# Substitutions in a nanobody against a Thermococcus beta-propeller protein

## The starting design

The starting design is a 123-residue nanobody (VHH) directed at a PQQ-binding-like beta-propeller repeat protein from Thermococcus, possibly a single domain of it. All structures and outcomes here reflect how a prediction model sees the interface, and none is a laboratory measurement. Numbering runs sequentially along each chain rather than following an antibody scheme.

Target sequence: MVFDVVSTEKGILLAGERDGEFYVAKLGEKNEINWEKSFENGAAIVLEPVKRGILVGGELHGRAVLVKISKEGELLWKKELWENGWIQVVKQDGDRLFAAGVIESEGKGYMGIEFLKEGIL

Starting nanobody sequence: QVQLVESGGGLVQAGGSLRLSCAASGRTFSIFAMGWFRQAPGKERESVAAIRRFGGSTHYADSVKGRFTISRDNSKNTVYLQMNSLKPEDTAVYYCAAVEGPSVLTLETADYWGQGTQVTVSS

Co-folded model of the target and the binder:
């Protein structure tokens, strides 16, 4: 399943879920797979390319997460933002960054927002 | 379009168990979550359990926690509700539901509904 597609200078990035796993891929200009990565149980929902890689918001094991990967698809770090839910918006405004999504509690969804430090970029 | 087909309802004695199944077919690639709702006579339809498509994340109504387990078969687009330690108060029509896109499955957000399967728990 694909949740986000982002154009890059030399192709496209995909975020999604594959076989229940957090999935990110890069396709080249002719739609050939340059790389693809699957992680733990979850979904990659949103992509935000940044200066030193790609921020990926989504869910791992039911937790709202932000993941940074290199432009070559290698995991750099991952960070849990809240216990139950997912990230579906990541926006960069200059050196500022926020992540937003859903906090799920007792079968209801609530908005979650996290303002992130510049060093995360 | 997505079609949801429930099965596994029936009559059972109090303390017994049932397993409900819901198979999704059609254009299922955008389904984010599936789950179960129930409606007892004279009551409003209520959430029972839900599971996100990619597993691991579940929700249960307080009245069924510890007795009911929702699970998903990734290869079949099917969710199950294992119902243990059934009580007469669990008697209801059980409905499968699904939501498209990143959303919490609720009565208000559900995009697809099954026809329902009756569960009757005798004392």
């Amino acid at each position: 399943m694909v949740f986000d597609v982002v154009s890059t200078e030399k192709g496209i990035l995909l975020a999604g879920e594959r076989d229940g796993e957090f999935y990110v891929a890069k396709l080249g200009e002719k739609n050939e797979i340059n790389w693809e990565k699957s992680f733990e149980n979850g979904a990659a929902i949103v992509l935000e390319p940044v200066k030193r890689g790609i921020l990926v918001g989504g869910e791992l094991h039911g937790r709202a997460v932000l993941v940074k990967i290199s432009k070559e698809g290698e995991l750099l770090w991952k960070k849990e933002l809240w216990e139950n839910g997912w990230i579906q918006v990541v926006k960069q405004d200059g050196d500022r960054l926020f992540a937003a999504g859903v906090i799920e509690s007792e079968g209801k969804g609530y908005m979650g927002i996290e303002f992130l430090k510049e060093g995360i970029l | 379009q997505v079609q949801l087909v429930e099965s596994g309802g029936g009559l059972v004695q109090a303390g017994g168990s049932l397993r409900l199944s819901c198979a999704a077919s059609g254009r299922t690639f955008s389904i984010f979550a599936m789950g179960w709702f129930r409606q007892a006579p004279g009551k409003e339809r209520e959430s029972v359990a839900a599971i996100r498509r990619f597993g691991g994340s579940t929700h249960y109504a307080d009245s069924v926690k510890g007795r009911f387990t929702i699970s998903r078969d990734n290869s079949k687009n099917t969710v199950y509700l294992q119902m243990n330690s059934l009580k007469p108060e669990d008697t209801a029509v059980y409905y499968c539901a699904a939501v498209e896109g990143p959303s919490v499955l609720t009565l208000e957000t559900a995009d697809y509904w099954g026809q329902g399967t009756q569960v009757t728990v005798s004392s």

From CDR1, the binder's F32 rests against target F3, I45 and W86. In CDR2, R52 forms salt bridges with target E59 and E104, hydrogen bonds to N84 and the G62 backbone, and lies against W86. Binder R53 pairs with target E17 and contacts M1, while binder F54 covers target F3, E17, G20, G42, A43 and E59. Binder H59 meets target E106 and G107, hydrogen bonding to the latter's backbone.

From CDR3, P102 contacts target F3 and W86, and V104 sits against target W86, E104 and K108. This design is the first baseline, and each variant is compared with the baseline current at the time.

## G56T

G56T weakens the modelled interaction. The CDR2 glycine has no stable target contact, and threonine only grazes target H61, G62 and N84. Binder R53 gains a salt bridge to target E59, but F54 loses target E17 and A43, and H59 loses its hydrogen bond. A branched residue may shift the loop at its neighbours' expense.

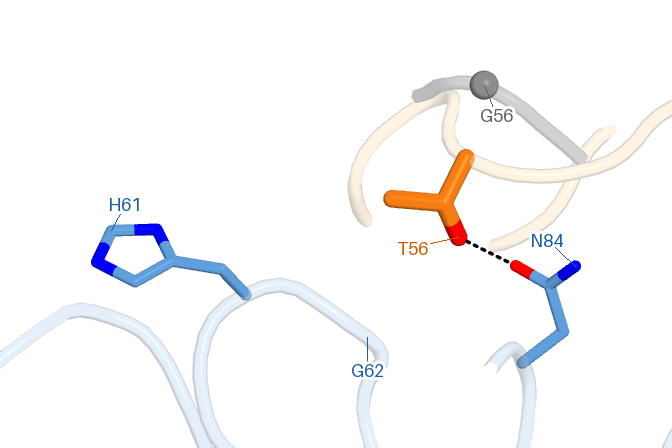
G56T near target H61, G62 and N84, with the old binder superposed on the new pose (old side chain gray, new one orange, target residues blue). Only one of the repeated predictions is pictured each time, with dashes for its possible hydrogen bonds; the text goes by what most predictions agree on, which may be fewer bonds.

## V104P

V104P comes out far behind in the prediction. Valine fits against target W86, E104 and K108, whereas the proline variant has no reliable placement. Proline's ring restricts the backbone and may distort this part of CDR3.

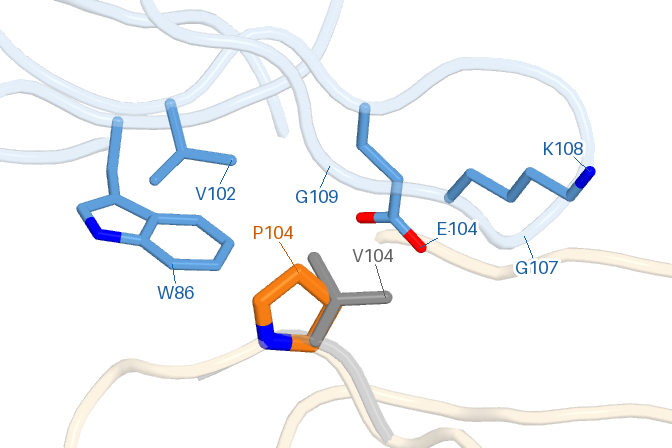
V104P overlaid on the earlier pose, with target W86, E104 and K108.

## F32I/V104N

F32I/V104N is computed to be strongly unfavorable, and the complex is not modelled with confidence. Both original residues contact target W86. Isoleucine removes an aromatic ring and asparagine makes a nonpolar contact polar, so either could be responsible.

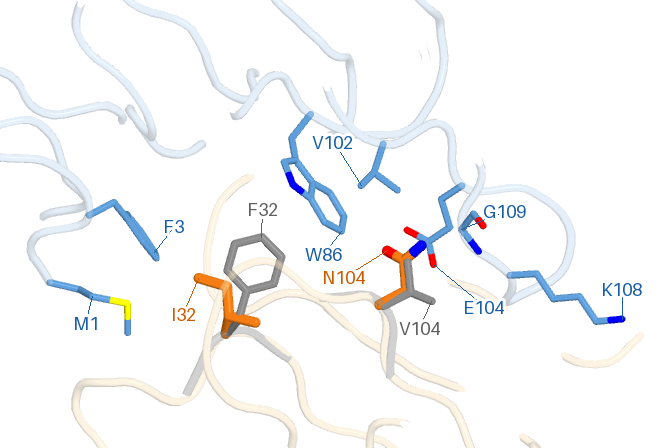
F32I/V104N overlaid on the earlier pose, with target F3, W86, E104 and K108.

## S57D/S103D

With S57D/S103D, the modelled interaction gets much weaker and the binding position becomes uncertain. Both serines are peripheral, S57 near target G62, N84 and E104, and S103 near W86. Added negative charge may suit this glutamate-rich site poorly, although the two effects are not separated.

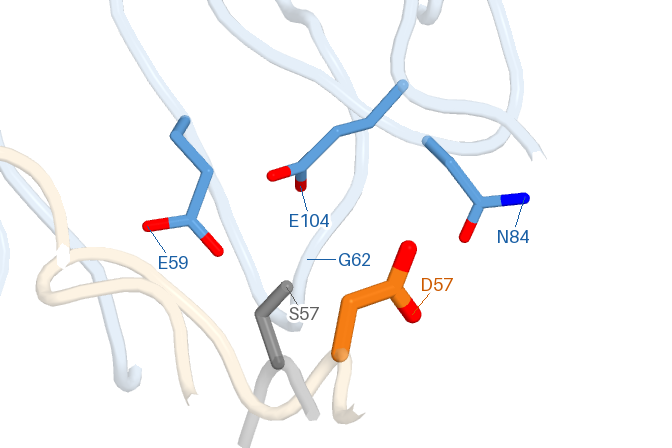
S57D with target E59, G62, N84 and E104.

## F29E/R52Y

F29E/R52Y falls far behind in the prediction, leaving no dependable pose. Binder F29 only brushes target M1, but R52 bridges target E59 and E104, which neutral tyrosine cannot do. That loss is a plausible cause, though F29E may also disturb CDR1.

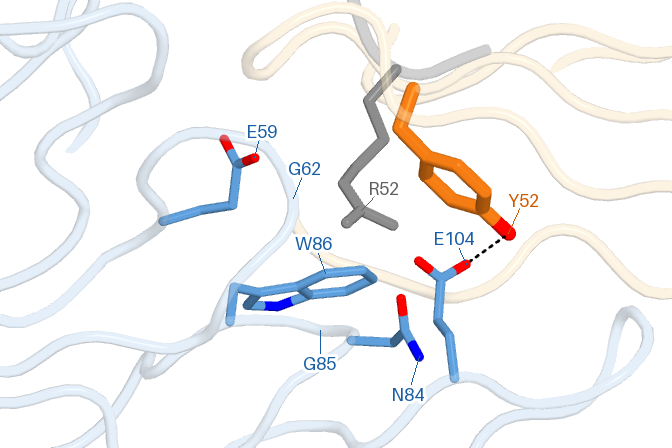
R52Y with target E59, N84, W86 and E104.

## R52M/L105E

The computed effect of R52M/L105E is strongly unfavorable, with no trustworthy placement. Methionine keeps much of arginine's length but lacks its charge and hydrogen bond donors. L105E puts an acid where leucine lightly touches target G107. Either substitution could contribute.

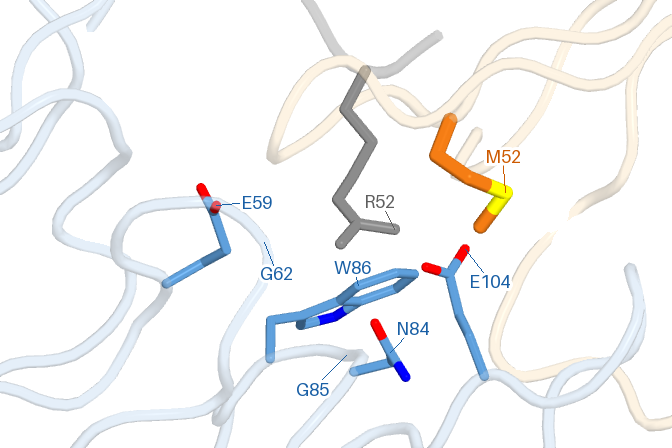
R52M with target E59, N84, W86 and E104.

## S30I

S30I leaves the modelled interaction essentially unchanged. Isoleucine turns a glancing CDR1 contact with target M1 into a fuller one, and binder P102 picks up target I45. Extra nonpolar surface at this chain end seems to add little, so the starting design remains the baseline.

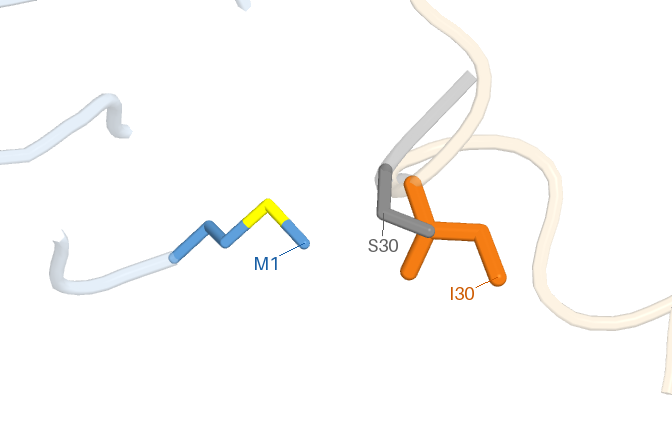
S30I beside target M1, with the old binder superposed on the new pose.

## F54W

F54W strengthens the modelled interaction. Tryptophan keeps phenylalanine's contacts, adds a hydrogen bond to target E59, and makes another through its backbone to target N41. The small target residues G20, G42 and A43 probably leave room for the larger ring, whose NH suits a nearby carboxylate. Binder R52 loses its bond to target G62 and P102 loses target F3, but the variant becomes the baseline.

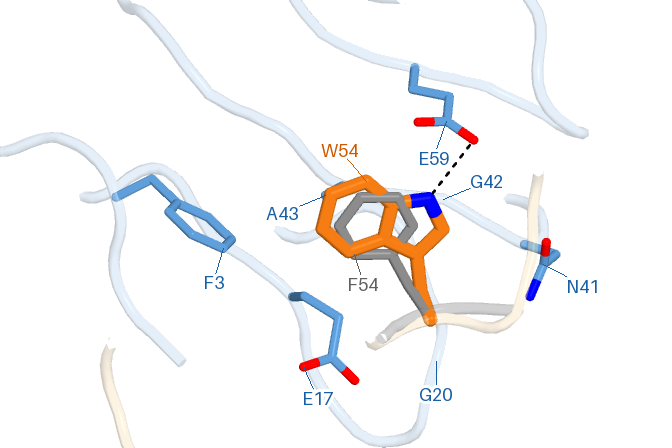
F54W with target F3, E17, N41, G42, A43 and E59.

## S103D

On its own, S103D comes out behind in the prediction. Aspartate, like serine, only skims target W86. Elsewhere, binder R52 and S57 gain hydrogen bonds and P102 reaches target Q88, while W54 loses target E17. These mixed changes do not explain the result, though an unpaired charge beside an aromatic surface could be costly.

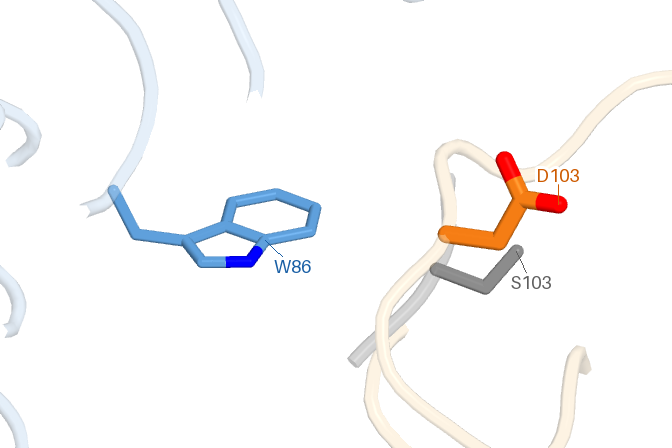
S103D beside target W86.

## G56E/V104W

G56E/V104W makes the modelled interaction much weaker, and no convincing pose emerges. Glutamate replaces a glycine lying near target N41 and G62. Tryptophan may be too large for valine's place among target W86, E104, K108 and G109. The cost cannot be assigned to either alone.

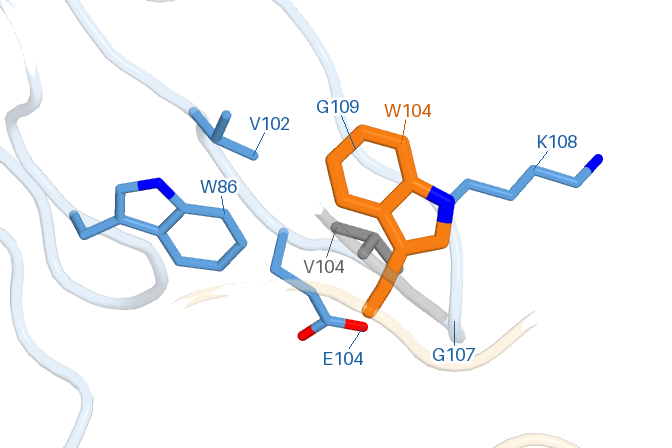
V104W with target W86, E104, K108 and G109.

## S57R

S57R is computed to be unfavorable. Where serine makes only light contacts, arginine lies against target G62 and forms a salt bridge and a hydrogen bond with E83. However, it also approaches the positive target R63, and binder F32, R52 and R53 lose packing on target W86, E59 and M1, respectively. Repulsion and these losses may outweigh the new ion pair.

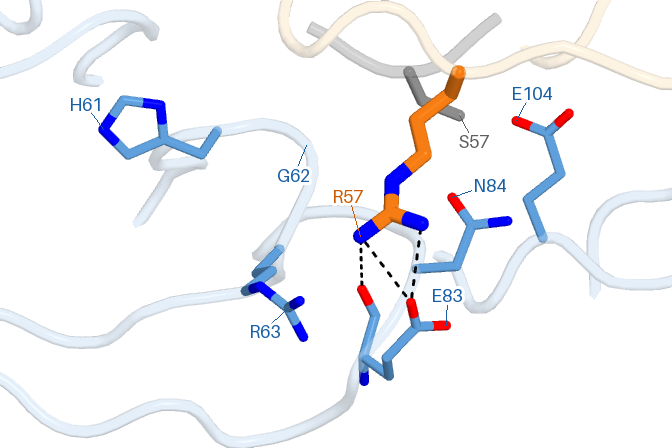
S57R with target G62, R63 and E83.

## R53V/S57E

The prediction puts R53V/S57E far behind and cannot place it reliably. Valine cannot keep arginine's salt bridge to target E17, and the new glutamate replaces a serine near target E59 and E104. Both substitutions make CDR2 more negative opposite an acidic surface, a plausible shared cause.

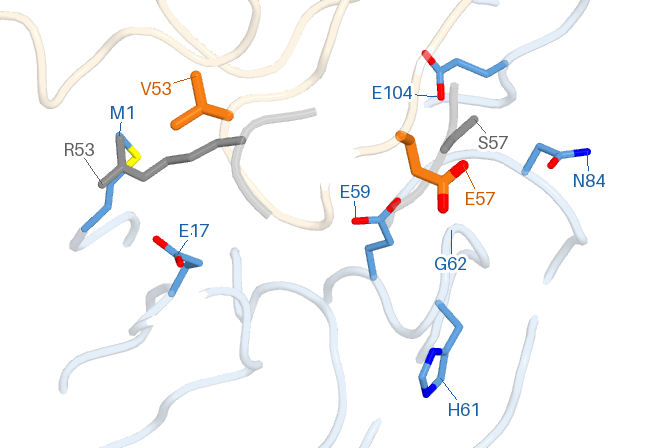
R53V/S57E with target M1, E17, E59 and E104.

## G55S

With G55S, the modelled interaction gets much weaker. Glycine lies lightly against target N41, whereas serine hydrogen bonds to target E59 and contacts H61. Meanwhile binder W54 loses packing on target E59, and R53 loses target M1. Serine may compete with W54 for that glutamate, or the turn may need glycine's backbone freedom.

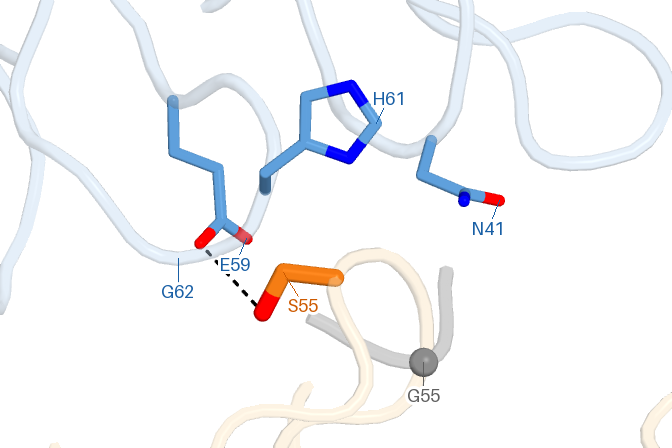
G55S with target N41, E59, H61 and G62.

## R53N

R53N comes out behind in the prediction. Asparagine still contacts target M1 but gives up the salt bridge to E17. Binder F32 also loses target F3, I45 and W86, although W54 and P102 gain contacts on that patch. The arginine may help position the binder as well as complement the target's charge.

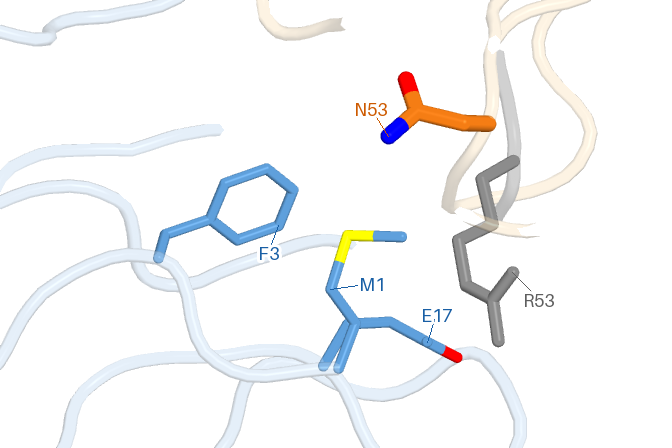
R53N with target M1, F3 and E17.

## L105S

L105S is computed to be strongly unfavorable, and its pose is uncertain. Leucine has only a marginal contact with target G107, so the interface does not explain the loss. It may instead support the shape of CDR3.

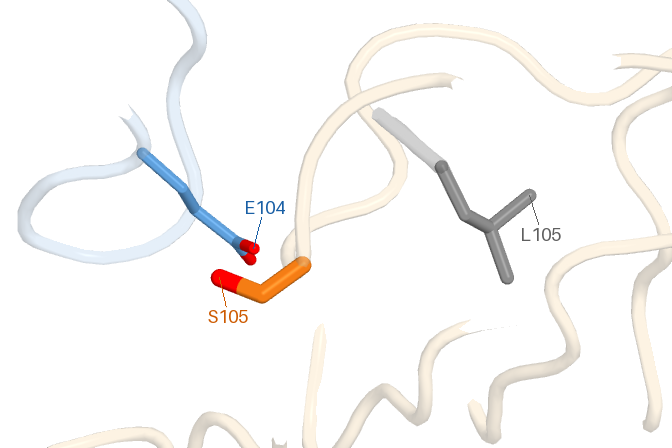
L105S overlaid on the earlier pose, with target E104.

## W54F/P102L

W54F/P102L makes the modelled interaction stronger. Proline contacts only target W86 in the baseline, whereas leucine spans F3, I45, W86 and Q88. The restored phenylalanine gives up tryptophan's hydrogen bonds and sits against target M1, F3, E17, G42 and A43. Binder R52 and S57 gain hydrogen bonds to target G62 and N84, respectively, while F32, R52 and R53 shed some packing.

This variant becomes the baseline. It differs from the starting design only by P102L and is predicted to be far stronger than that design, which isolates leucine's benefit. The longer nonpolar side chain probably fills the hydrophobic patch more completely.

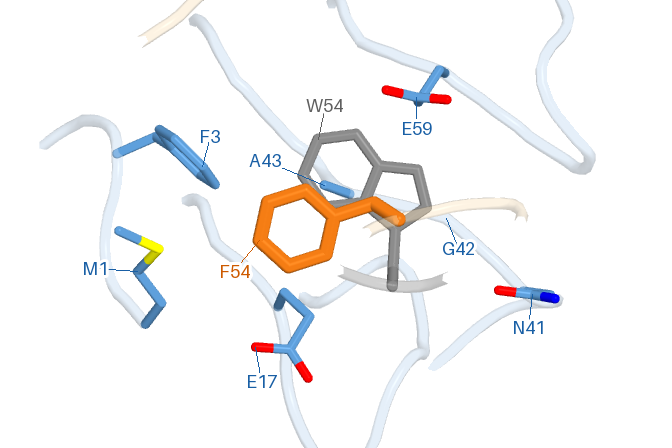
W54F with target M1, F3, E17, G42, A43 and E59.

## L102P/S103N

L102P/S103N drops far behind in the prediction. Proline keeps target I45 and W86 but loses F3 and Q88, and binder V104 loses target G109. Asparagine, like serine, only grazes target W86. The result fits the value of leucine, although S103N may contribute.

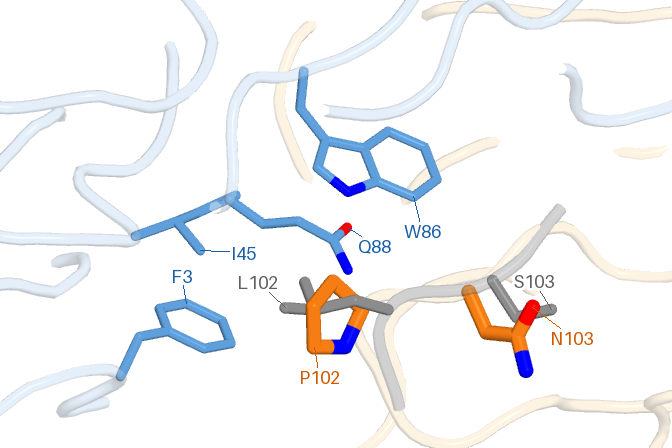
L102P/S103N with target F3, I45, W86 and Q88.

## V104G

V104G greatly weakens the modelled interaction and leaves the placement unresolved. Glycine has no side chain to set against target W86, E104, K108 and G109, and it may also loosen CDR3.

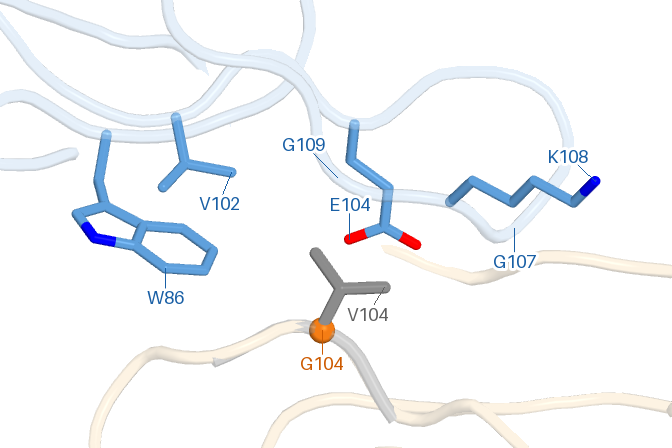
V104G overlaid on the earlier pose, with target W86, E104, K108 and G109.

## The final design

The best design overall is the W54F/P102L variant, whose only net change is P102L. Its interface is modelled with confidence and comes out far ahead of the start in the prediction.

Final nanobody sequence: QVQLVESGGGLVQAGGSLRLSCAASGRTFSIFAMGWFRQAPGKERESVAAIRRFGGSTHYADSVKGRFTISRDNSKNTVYLQMNSLKPEDTAVYYCAAVEGLSVLTLETADYWGQGTQVTVSS

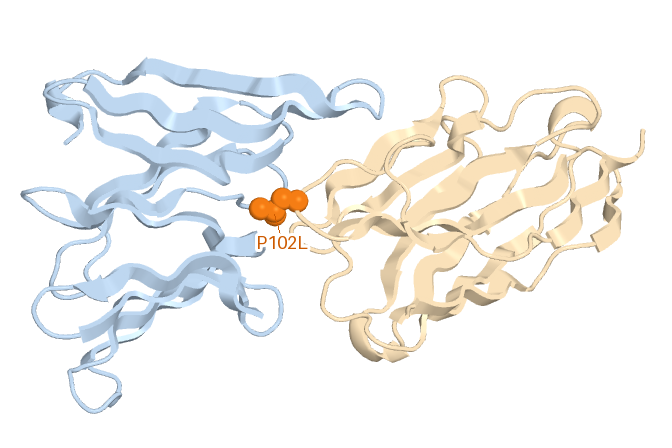
The final complex, with the target pale blue, the binder pale orange and the side chain that differs from the start as orange spheres.

## What the predictions favor at this site

The predictions favor nonpolar side chains around target W86. Leucine at binder position 102 extends across target F3, I45 and Q88, with F32 and V104 also contacting W86. Position 104 appears to need a compact hydrophobic residue, since proline and glycine fare badly, as do paired substitutions containing asparagine or tryptophan. Both aromatics tried suit binder position 54. Tryptophan leads alongside P102, but its combination with L102 is untested.

The acidic part of the site favors positive charge in particular places. Binder R52 bridges target E59 and E104, and both variants replacing it fall far behind, though each carries a second substitution. Arginine is also preferred to asparagine at position 53, yet is unfavorable at 57, near target R63. In the final model, binder S57 and H59 supply hydrogen bonds to target N84 and G107.

The predictions also favor keeping binder G55, G56 and L105, despite their sparse starting contacts. They argue against adding acidic residues, since every variant that does so comes out behind, and against gaining a polar contact at the expense of neighbouring packing.